The starting design was an antibody Fv set against a largely helical face of a bacterial secretion system chaperone (Type_III_yscG) from Arsenophonus.

Target sequence: MMAMQIEKLLIELAIIAVEKAYLTEANDIYCWLKQLDKKYLESALLIKILIFLRQEQYQTILELAQHHQQLNLMPFFILSAHQLGLAKQESDFFTKLTINKNEHADLINLTTSLIEITQNN

Starting design: VH: EVQLQQSGAELVKPGASVKISCKASGYTSTNYLMNWVKQSRGKSLEWIGYIYALSGETNYNQRFKGKATLTVDKSSSTAYIQLNSLTSEDSAVYYCARTLSPPLPPMRYWGQGTSVTVSS VL: DIVMTQTTSSLSASLGDRVTISCRASQDINNHLNWYQQKPDGTVKLLLYYTSILRSGVPSRFSGSGSGTDYSLTISNLEPEDIATYYCQQYYSSPLTFGGGTKLEIK

The two are predicted to dock like this:
């Protein structure tokens, strides 16, 4: 007796699709999640950000930051500002993670890992 | 993996100058700080200063102003420290150490060190 | 300048031991503290930053704690590769300053 939540499966599938470079499929899932319920908005934004990261569209990601400031998205905004050399914006976003660093240590580590990955070929 | 490769050991006479290079491999960004650190034999690490590669701005430990000059060549991803008017007190191992960006914790990657020996 | 003091300059321990290395700042540094490991060959590596955040790839047997002026590095289940000198370093204010180091030896 197993209850399956289709929305959670779609989110997991979209992440896999981005990883495998099936970006059209990932974008379709983003569109569906965005239409379903506002509780999926952050997950949908994450999928779209991951698509933009795969495409190296850092400025486009930062445009999302003008309207979306969720802490779980900050690592990607920091990475994007870093890649564009926008030192003030990078610092401003990072400050939001360091206010309660013990609660955000995973996000800080993700941020540093993301930056390290883009610096390693 | 990121590696910082420093130039080789230097043996110099008092009063001379030396320039140590620190070249990064596998790293193309200019949004980083390059720190320089001195370690005299049997002593702790001393921070000399950093250069922000993006802007060229420097921040020196006051103890090394006039002794050290930090520069960076963005096109070759190479940072330099020049040490002037050398005395025996400048004999030490000198490290370069990279901070990923200004808001991140300093000195994530370290070079292998360059030994400088000043002898008459 | 902020003076960083590691009162224990040398420490001897057995494999498998738990070791704690202390670091004291001359003023409150608000957890702006890093720990570095220097191997006998001179190789230096970052272990922890922001007092307690473990750098990716560093074994979980390393941990950090502290606040204000008093900080510590703990190494559990000591292994042979842990033979090194350990430095704390503050980044609260310029100039950046290091502790005197604590040399860890396996007896």
């Amino acid at each position: 007796m197993m209850a399956m939540q289709i929305e959670k499966l779609l989110i997991e599938l979209a992440i896999i699709a981005v990883e495998k470079a099936y970006l059209t499929e990932a974008n379709d899932i983003y569109c569906w999640l965005k239409q379903l319920d506002k509780k999926y908005l952050e997950s949908a934004l994450l999928i779209k950000i991951l698509i933009f990261l795969r495409q190296e569209q850092y400025q486009t990601i930062l445009e999302l930051a003008q309207h979306h400031q969720q802490l779980n998205l900050m690592p990607f905004f920091i990475l994007s500002a870093h890649q564009l050399g926008l030192a003030k914006q990078e610092s401003d976003f990072f400050t939001k993670l360091t206010i309660n660093k013990n609660e955000h240590a995973d996000l800080i580590n993700l941020t540093t890992s993301l930056i390290e990955i883009t610096q390693n070929n | 993996e990121v590696q910082l490769q420093q130039s080789g050991a230097e043996l110099v006479k008092p009063g001379a100058s030396v320039k140590i290079s620190c070249k990064a491999s596998g790293y193309t960004s200019t949004n980083y700080l390059m720190n320089w650190v001195k370690q005299s034999r049997g002593k702790s690490l001393e921070w000399i200063g950093y250069i922000y590669a993006l802007s060229g701005e420097t921040n020196y430990n006051q103890r090394f102003k006039g002794k050290a000059t930090l520069t960076v060549d963005k096109s070759s991803s190479t940072a330099y420290i020049q040490l002037n008017s050398l005395t025996s007190e400048d004999s030490a191992v000198y490290y370069c150490a990279r901070t990923l960006s200004p808001p991140l914790p300093p000195m994530r990657y370290w070079g292998q060190g360059t030994s400088v020996t000043v002898s008459s | 300048d902020i003076v960083m003091t590691q009162t224990t300059s040398s420490l001897s321990a057995s494999l498998g031991d738990r070791v704690t290395i202390s670091c004291r700042a001359s003023q409150d540094i608000n957890n702006h503290l890093n720990w570095y490991q220097q191997k006998p060959d001179g190789t230096v590596k970052l272990l922890l930053y922001y007092t307690s955040i473990l750098r990716s790839g560093v074994p979980s047997r390393f941990s950090g704690s502290g606040s204000g002026t008093d900080y510590s590095l703990t190494i559990s289940n000591l292994e042979p590769e842990d033979i090194a000198t350990y430095y704390c370093q503050q980044y609260y204010s310029s100039p950046l300053t290091f502790g005197g180091g604590t040399k860890l030896e396996i007896k």

Every structure and outcome here reflects a computed view of the interface, and none was measured in a lab. Binder residues are marked heavy or light and numbered sequentially along each chain, not by an antibody scheme.

Heavy CDR-H3 occupied the center, where heavy L100, P103 and L104 covered a patch around target F94 and I115, and heavy S101 hydrogen-bonded to target E90. Heavy R108 and light R55 formed salt bridges with target E116. On the flanks, heavy N31 met target H82, while light Y49, Y50 and I53 lay along target K101 to N109. Each candidate was made from the best design so far, called the parent sequence.

For the heavy S101K and light L54V candidate, predicted affinity fell relative to the parent sequence. Heavy S101 had bonded to target E90, while light L54 only grazed target N109. Lysine might seem a good partner for glutamate, but the candidate could not be placed reliably, so the cause remained open.

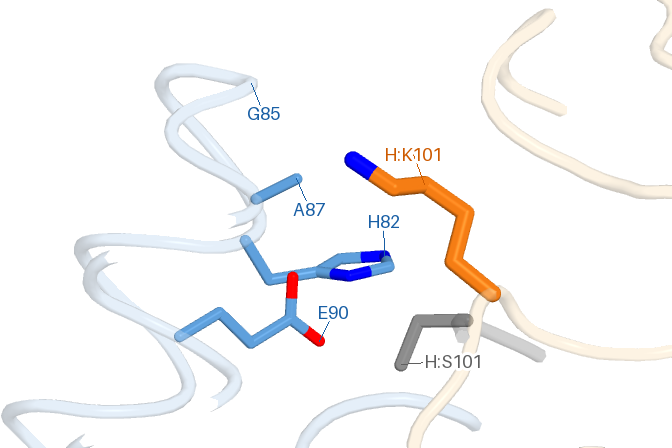
Heavy S101K is shown near target H82, G85, A87 and E90, with the old side chain gray, the new one orange and target residues blue. Throughout, dashed lines are the polar contacts of just the one model drawn; the description keeps to bonds found in a majority of the models.

Relative to the parent sequence, heavy N31K with light N30S was predicted to favor complex formation. Heavy N31 had hydrogen-bonded to target H82 and E90. The lysine instead lay along target H82, Q83 and G85 and bonded to the Q83 backbone, plausibly helped by its longer reach. Heavy Y52 also gained target A87. Light position 30 made no lasting contact, though its contribution could not be separated. Both edits were kept.

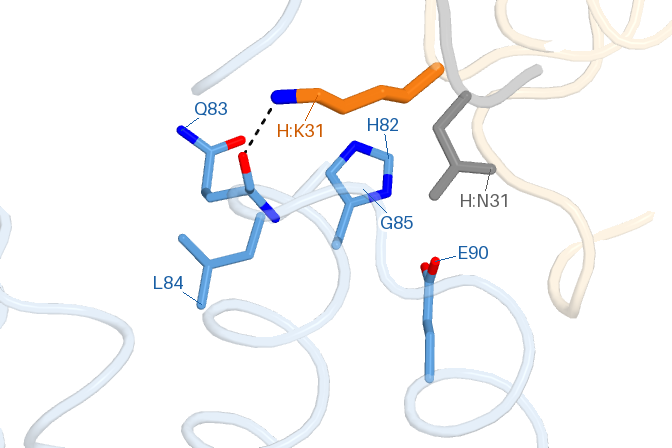
Heavy N31K is shown with target H82, Q83, L84, G85 and E90.

Here is what light H32P did to this binder: it left predicted affinity about unchanged. Neither histidine nor proline engaged the target, although light Y50 gained contact with target T98. The parent sequence stood.

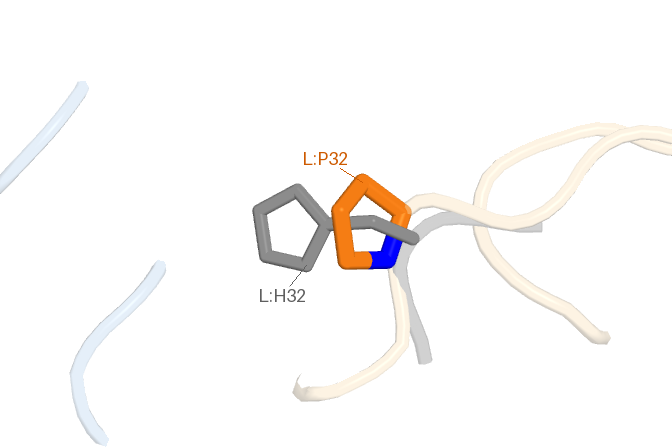
Light H32P is shown, with no target residue close enough to draw.

Predicted affinity after heavy T99S with light H32P improved. Neither position held the target directly, but heavy L100 replaced heavy L104 against target I115, and light Y50 again reached target T98. Since light H32P alone had been neutral, the smaller serine probably mattered, perhaps by adjusting CDR-H3 alone or with the proline. Both edits were carried forward.

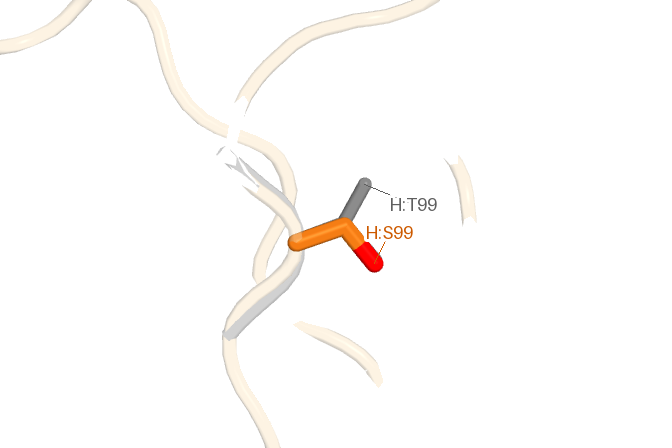
Heavy T99S is shown, with no target residue in drawing range.

For the candidate with heavy Y27F, heavy P103E and light Y49D, predicted affinity fell sharply. Heavy F27 only brushed the target's C-terminal end, where tyrosine had rested. Light D49 lost the hydrogen bond to target N109. Heavy E103 gained one to target S91, but put a negative charge near target E90 and nonpolar F94. Any of these could have hurt, and none was kept.

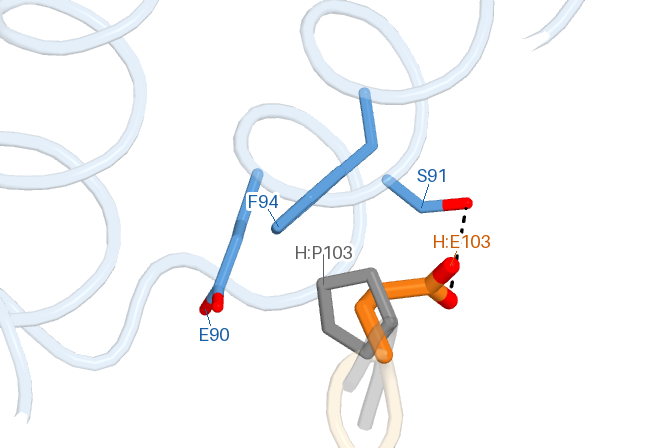
Heavy P103E is shown with target E90, S91 and F94.

Relative to the parent sequence, heavy K31Y with light Y50M was predicted to strongly disfavor complex formation. The edits removed the lysine bonded to the target Q83 backbone and the ring covering target T98 and I108. No dependable arrangement emerged, possibly because both flanks were disturbed at once.

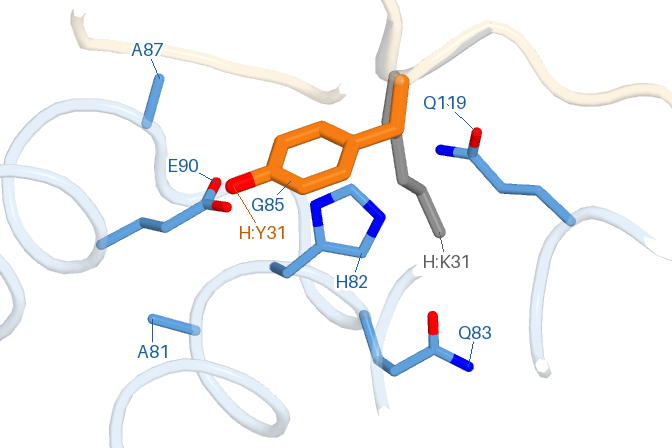
Heavy K31Y is laid onto the earlier design's pose, near target H82, Q83, G85 and E90.

Heavy P105K raised this binder's predicted affinity. Neither residue made steady contact, but heavy P102 now met target A87, and heavy L104 took target I115 back from heavy L100. Removing a rigid proline may have let the loop settle differently. The edit joined the parent sequence.

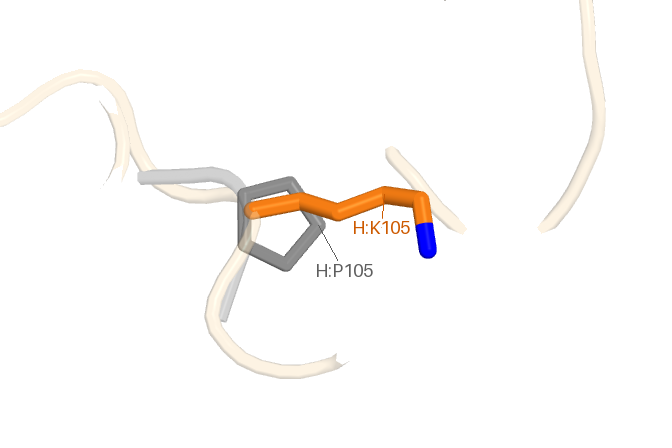
Heavy P105K is shown, with no target residue near enough to include.

Expected affinity after heavy R98T with heavy L100Y was greatly reduced. Heavy R98 had only skimmed target Q119, whereas heavy L100 leaned on target E116 and bonded through its backbone to target Q119. A bulky ring or an altered loop base might have disrupted this, but no trustworthy pose was available to tell.

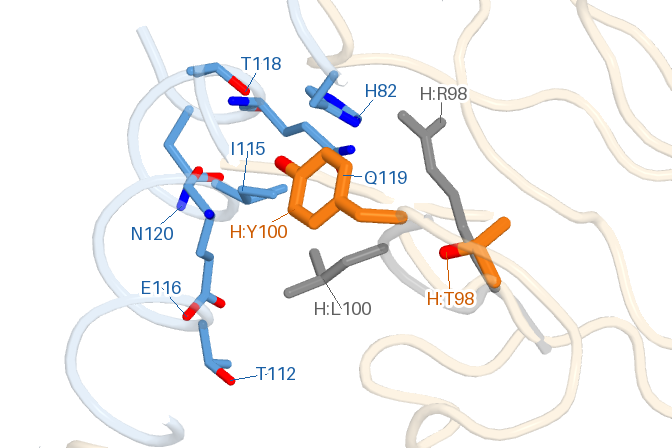
Heavy L100Y and R98T are laid onto the earlier design's pose, near target I115, E116 and Q119.

For the heavy R108M candidate, modelled affinity fell. Arginine had formed a salt bridge with target E116, whereas neutral methionine merely grazed target T112. Contacts with target G85 and A87 also disappeared, despite gains elsewhere. Losing the bridge without a replacement was a plausible cost, and the parent sequence stayed.

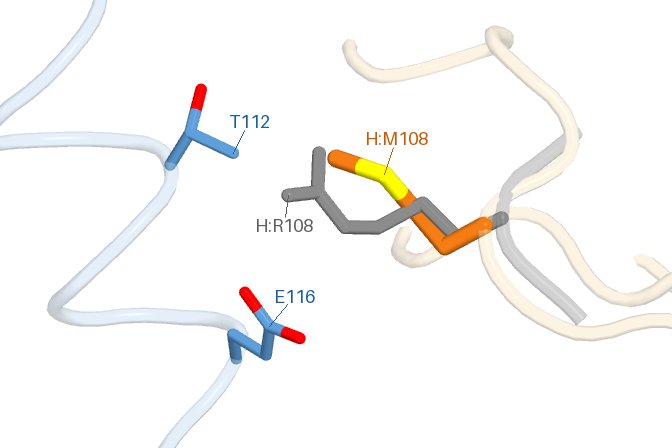
Heavy R108M is shown with target T112 and E116.

Relative to the parent sequence, heavy A53V with heavy R108M seemed to leave predicted complex formation unaffected. Heavy position 53 stayed off the target, and methionine again gave up the salt bridge. This time light R55 regained its own bridge to target E116, which the parent sequence had lost, and may have compensated. The pair was not adopted.

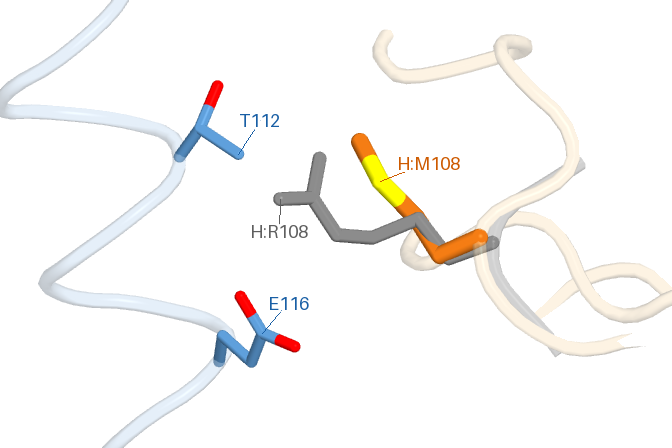
Heavy R108M is shown in this candidate beside target T112 and E116.

Heavy P103K with light Y49Q greatly lowered predicted affinity. The proline had fitted against target E90, S91 and F94, and the tyrosine had engaged target N109 and T112. Flexible polar side chains may replace those rings poorly, although the complex was too uncertain to show new contacts.

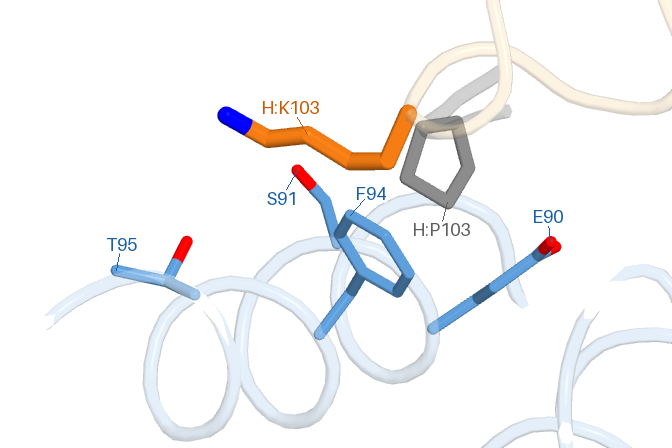
Heavy P103K is shown with target E90, S91, F94 and T95.

Computed affinity after heavy Y27L with heavy R108S was much reduced. The edits removed a ring resting on target N121 and a charge paired with target E116. With no reliable placement for the candidate, the loss could not be assigned to either.

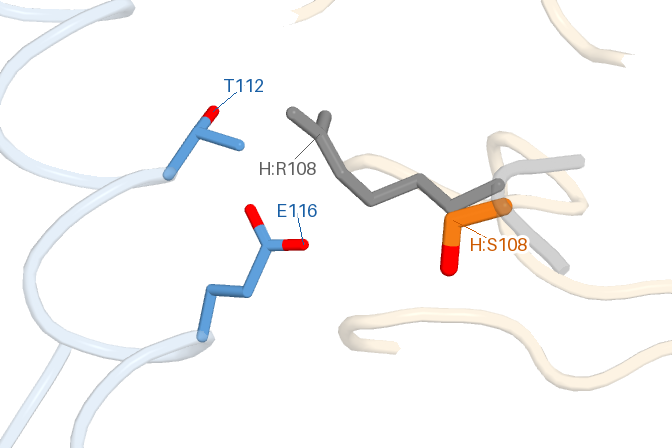
Heavy R108S is shown with target T112 and E116.

For the candidate with heavy G56D, heavy E57D and light T51A, predicted affinity stayed level. None of these positions held the target before or after, which probably explained the tolerance. The edits were not retained.

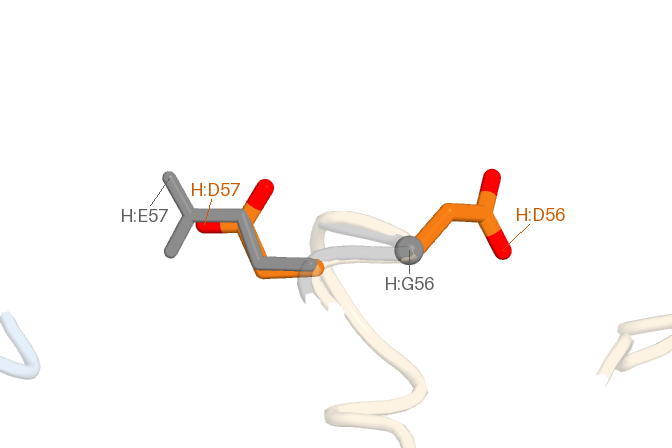
Heavy G56D and E57D are shown, with no target residue close enough to draw.

Relative to the parent sequence, heavy Y32Q, heavy P103H and light N31D together were predicted to strongly disfavor complex formation. Heavy Y32 had lightly touched target Q119, light N31 had rested on target K101, and heavy P103 had sat against target F94. No convincing pose remained. Losing that proline was again a suspect, though never tested alone.

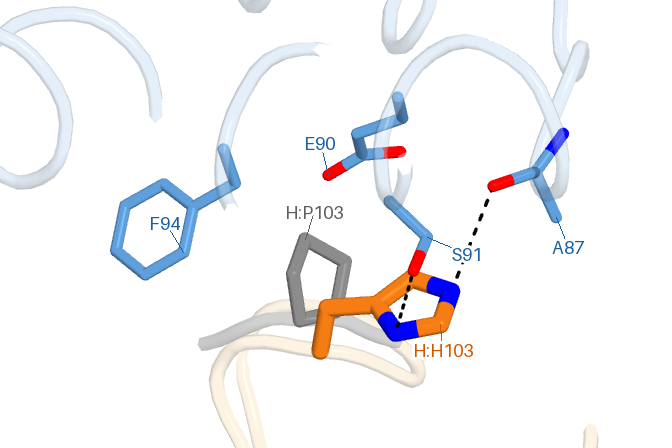
Heavy P103H is shown with target A87, E90, S91 and F94.

Heavy A53V by itself sharply lowered predicted affinity. Neither residue contacted the target steadily, but heavy L54 lost target G85 and heavy P102 lost target A87. The branched valine may have shifted its neighbors. Because it had been tolerated alongside heavy R108M, its cost appeared to depend on context in a way the contacts did not fully explain.

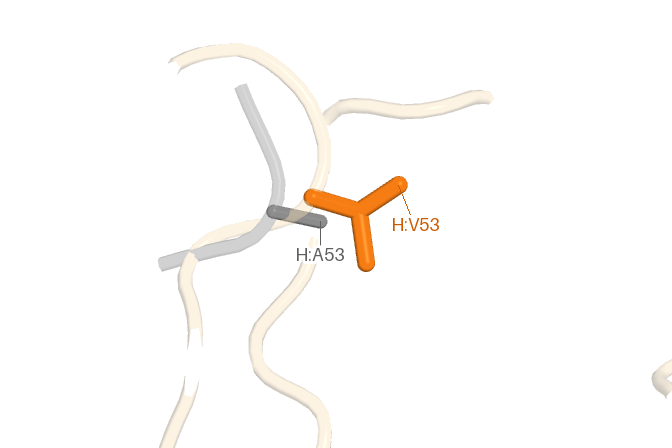
Heavy A53V is shown, with no target residue in drawing range.

Predicted affinity after heavy Y27R, P106A and R108M improved. Heavy R27 made a backbone hydrogen bond to target N121, where tyrosine had simply rested, and heavy position 106 remained out of contact. Heavy M108 surrendered the bridge to target E116, but light R55 took it up, and heavy L100 returned to target I115. No single edit could take the credit, and all three were kept.

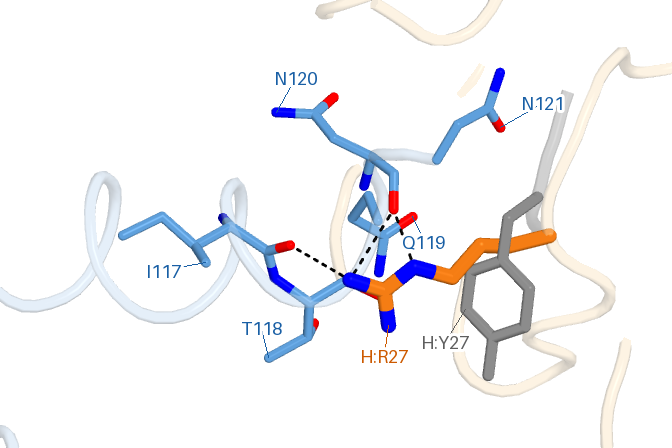
Heavy Y27R is shown with target I117, T118, Q119, N120 and N121.

This candidate was the best overall, with predicted binding far better than at the start. It carried heavy Y27R, N31K, T99S, P105K, P106A and R108M, plus light N30S and H32P.

Final design: VH: EVQLQQSGAELVKPGASVKISCKASGRTSTKYLMNWVKQSRGKSLEWIGYIYALSGETNYNQRFKGKATLTVDKSSSTAYIQLNSLTSEDSAVYYCARSLSPPLKAMMYWGQGTSVTVSS VL: DIVMTQTTSSLSASLGDRVTISCRASQDISNPLNWYQQKPDGTVKLLLYYTSILRSGVPSRFSGSGSGTDYSLTISNLEPEDIATYYCQQYYSSPLTFGGGTKLEIK

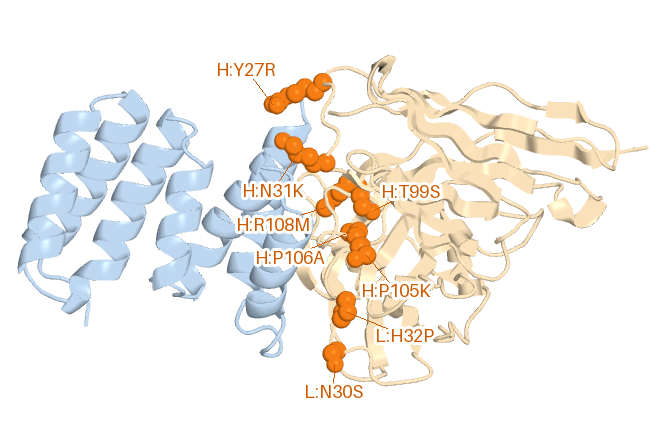
The final complex is shown with the target pale blue, the binder pale orange and the side chains that differ from the start as orange spheres.

For this target, the predictions favored a compact, nonpolar CDR-H3 center, with heavy L100, P103 and L104 over target F94 and I115, and a small hydrogen-bonding serine at heavy 101 for target E90. They favored lysine at heavy 31 beside target H82 and Q83, and retained tyrosines at light 49 and 50 on the other flank. Target E116 seemed to want a positive partner, either heavy R108 or light R55, alongside the hydrogen bond from heavy Y109.

The predictions also favored candidates edited at CDR-H3 positions outside the contact surface, namely heavy 99, 105 and 106. They disfavored heavy A53V alone and leaving target E116 without a salt bridge. Candidates with larger or charged residues at heavy 100, 101 or 103, or without either of those light-chain tyrosines, also fared poorly, though those edits always came with others.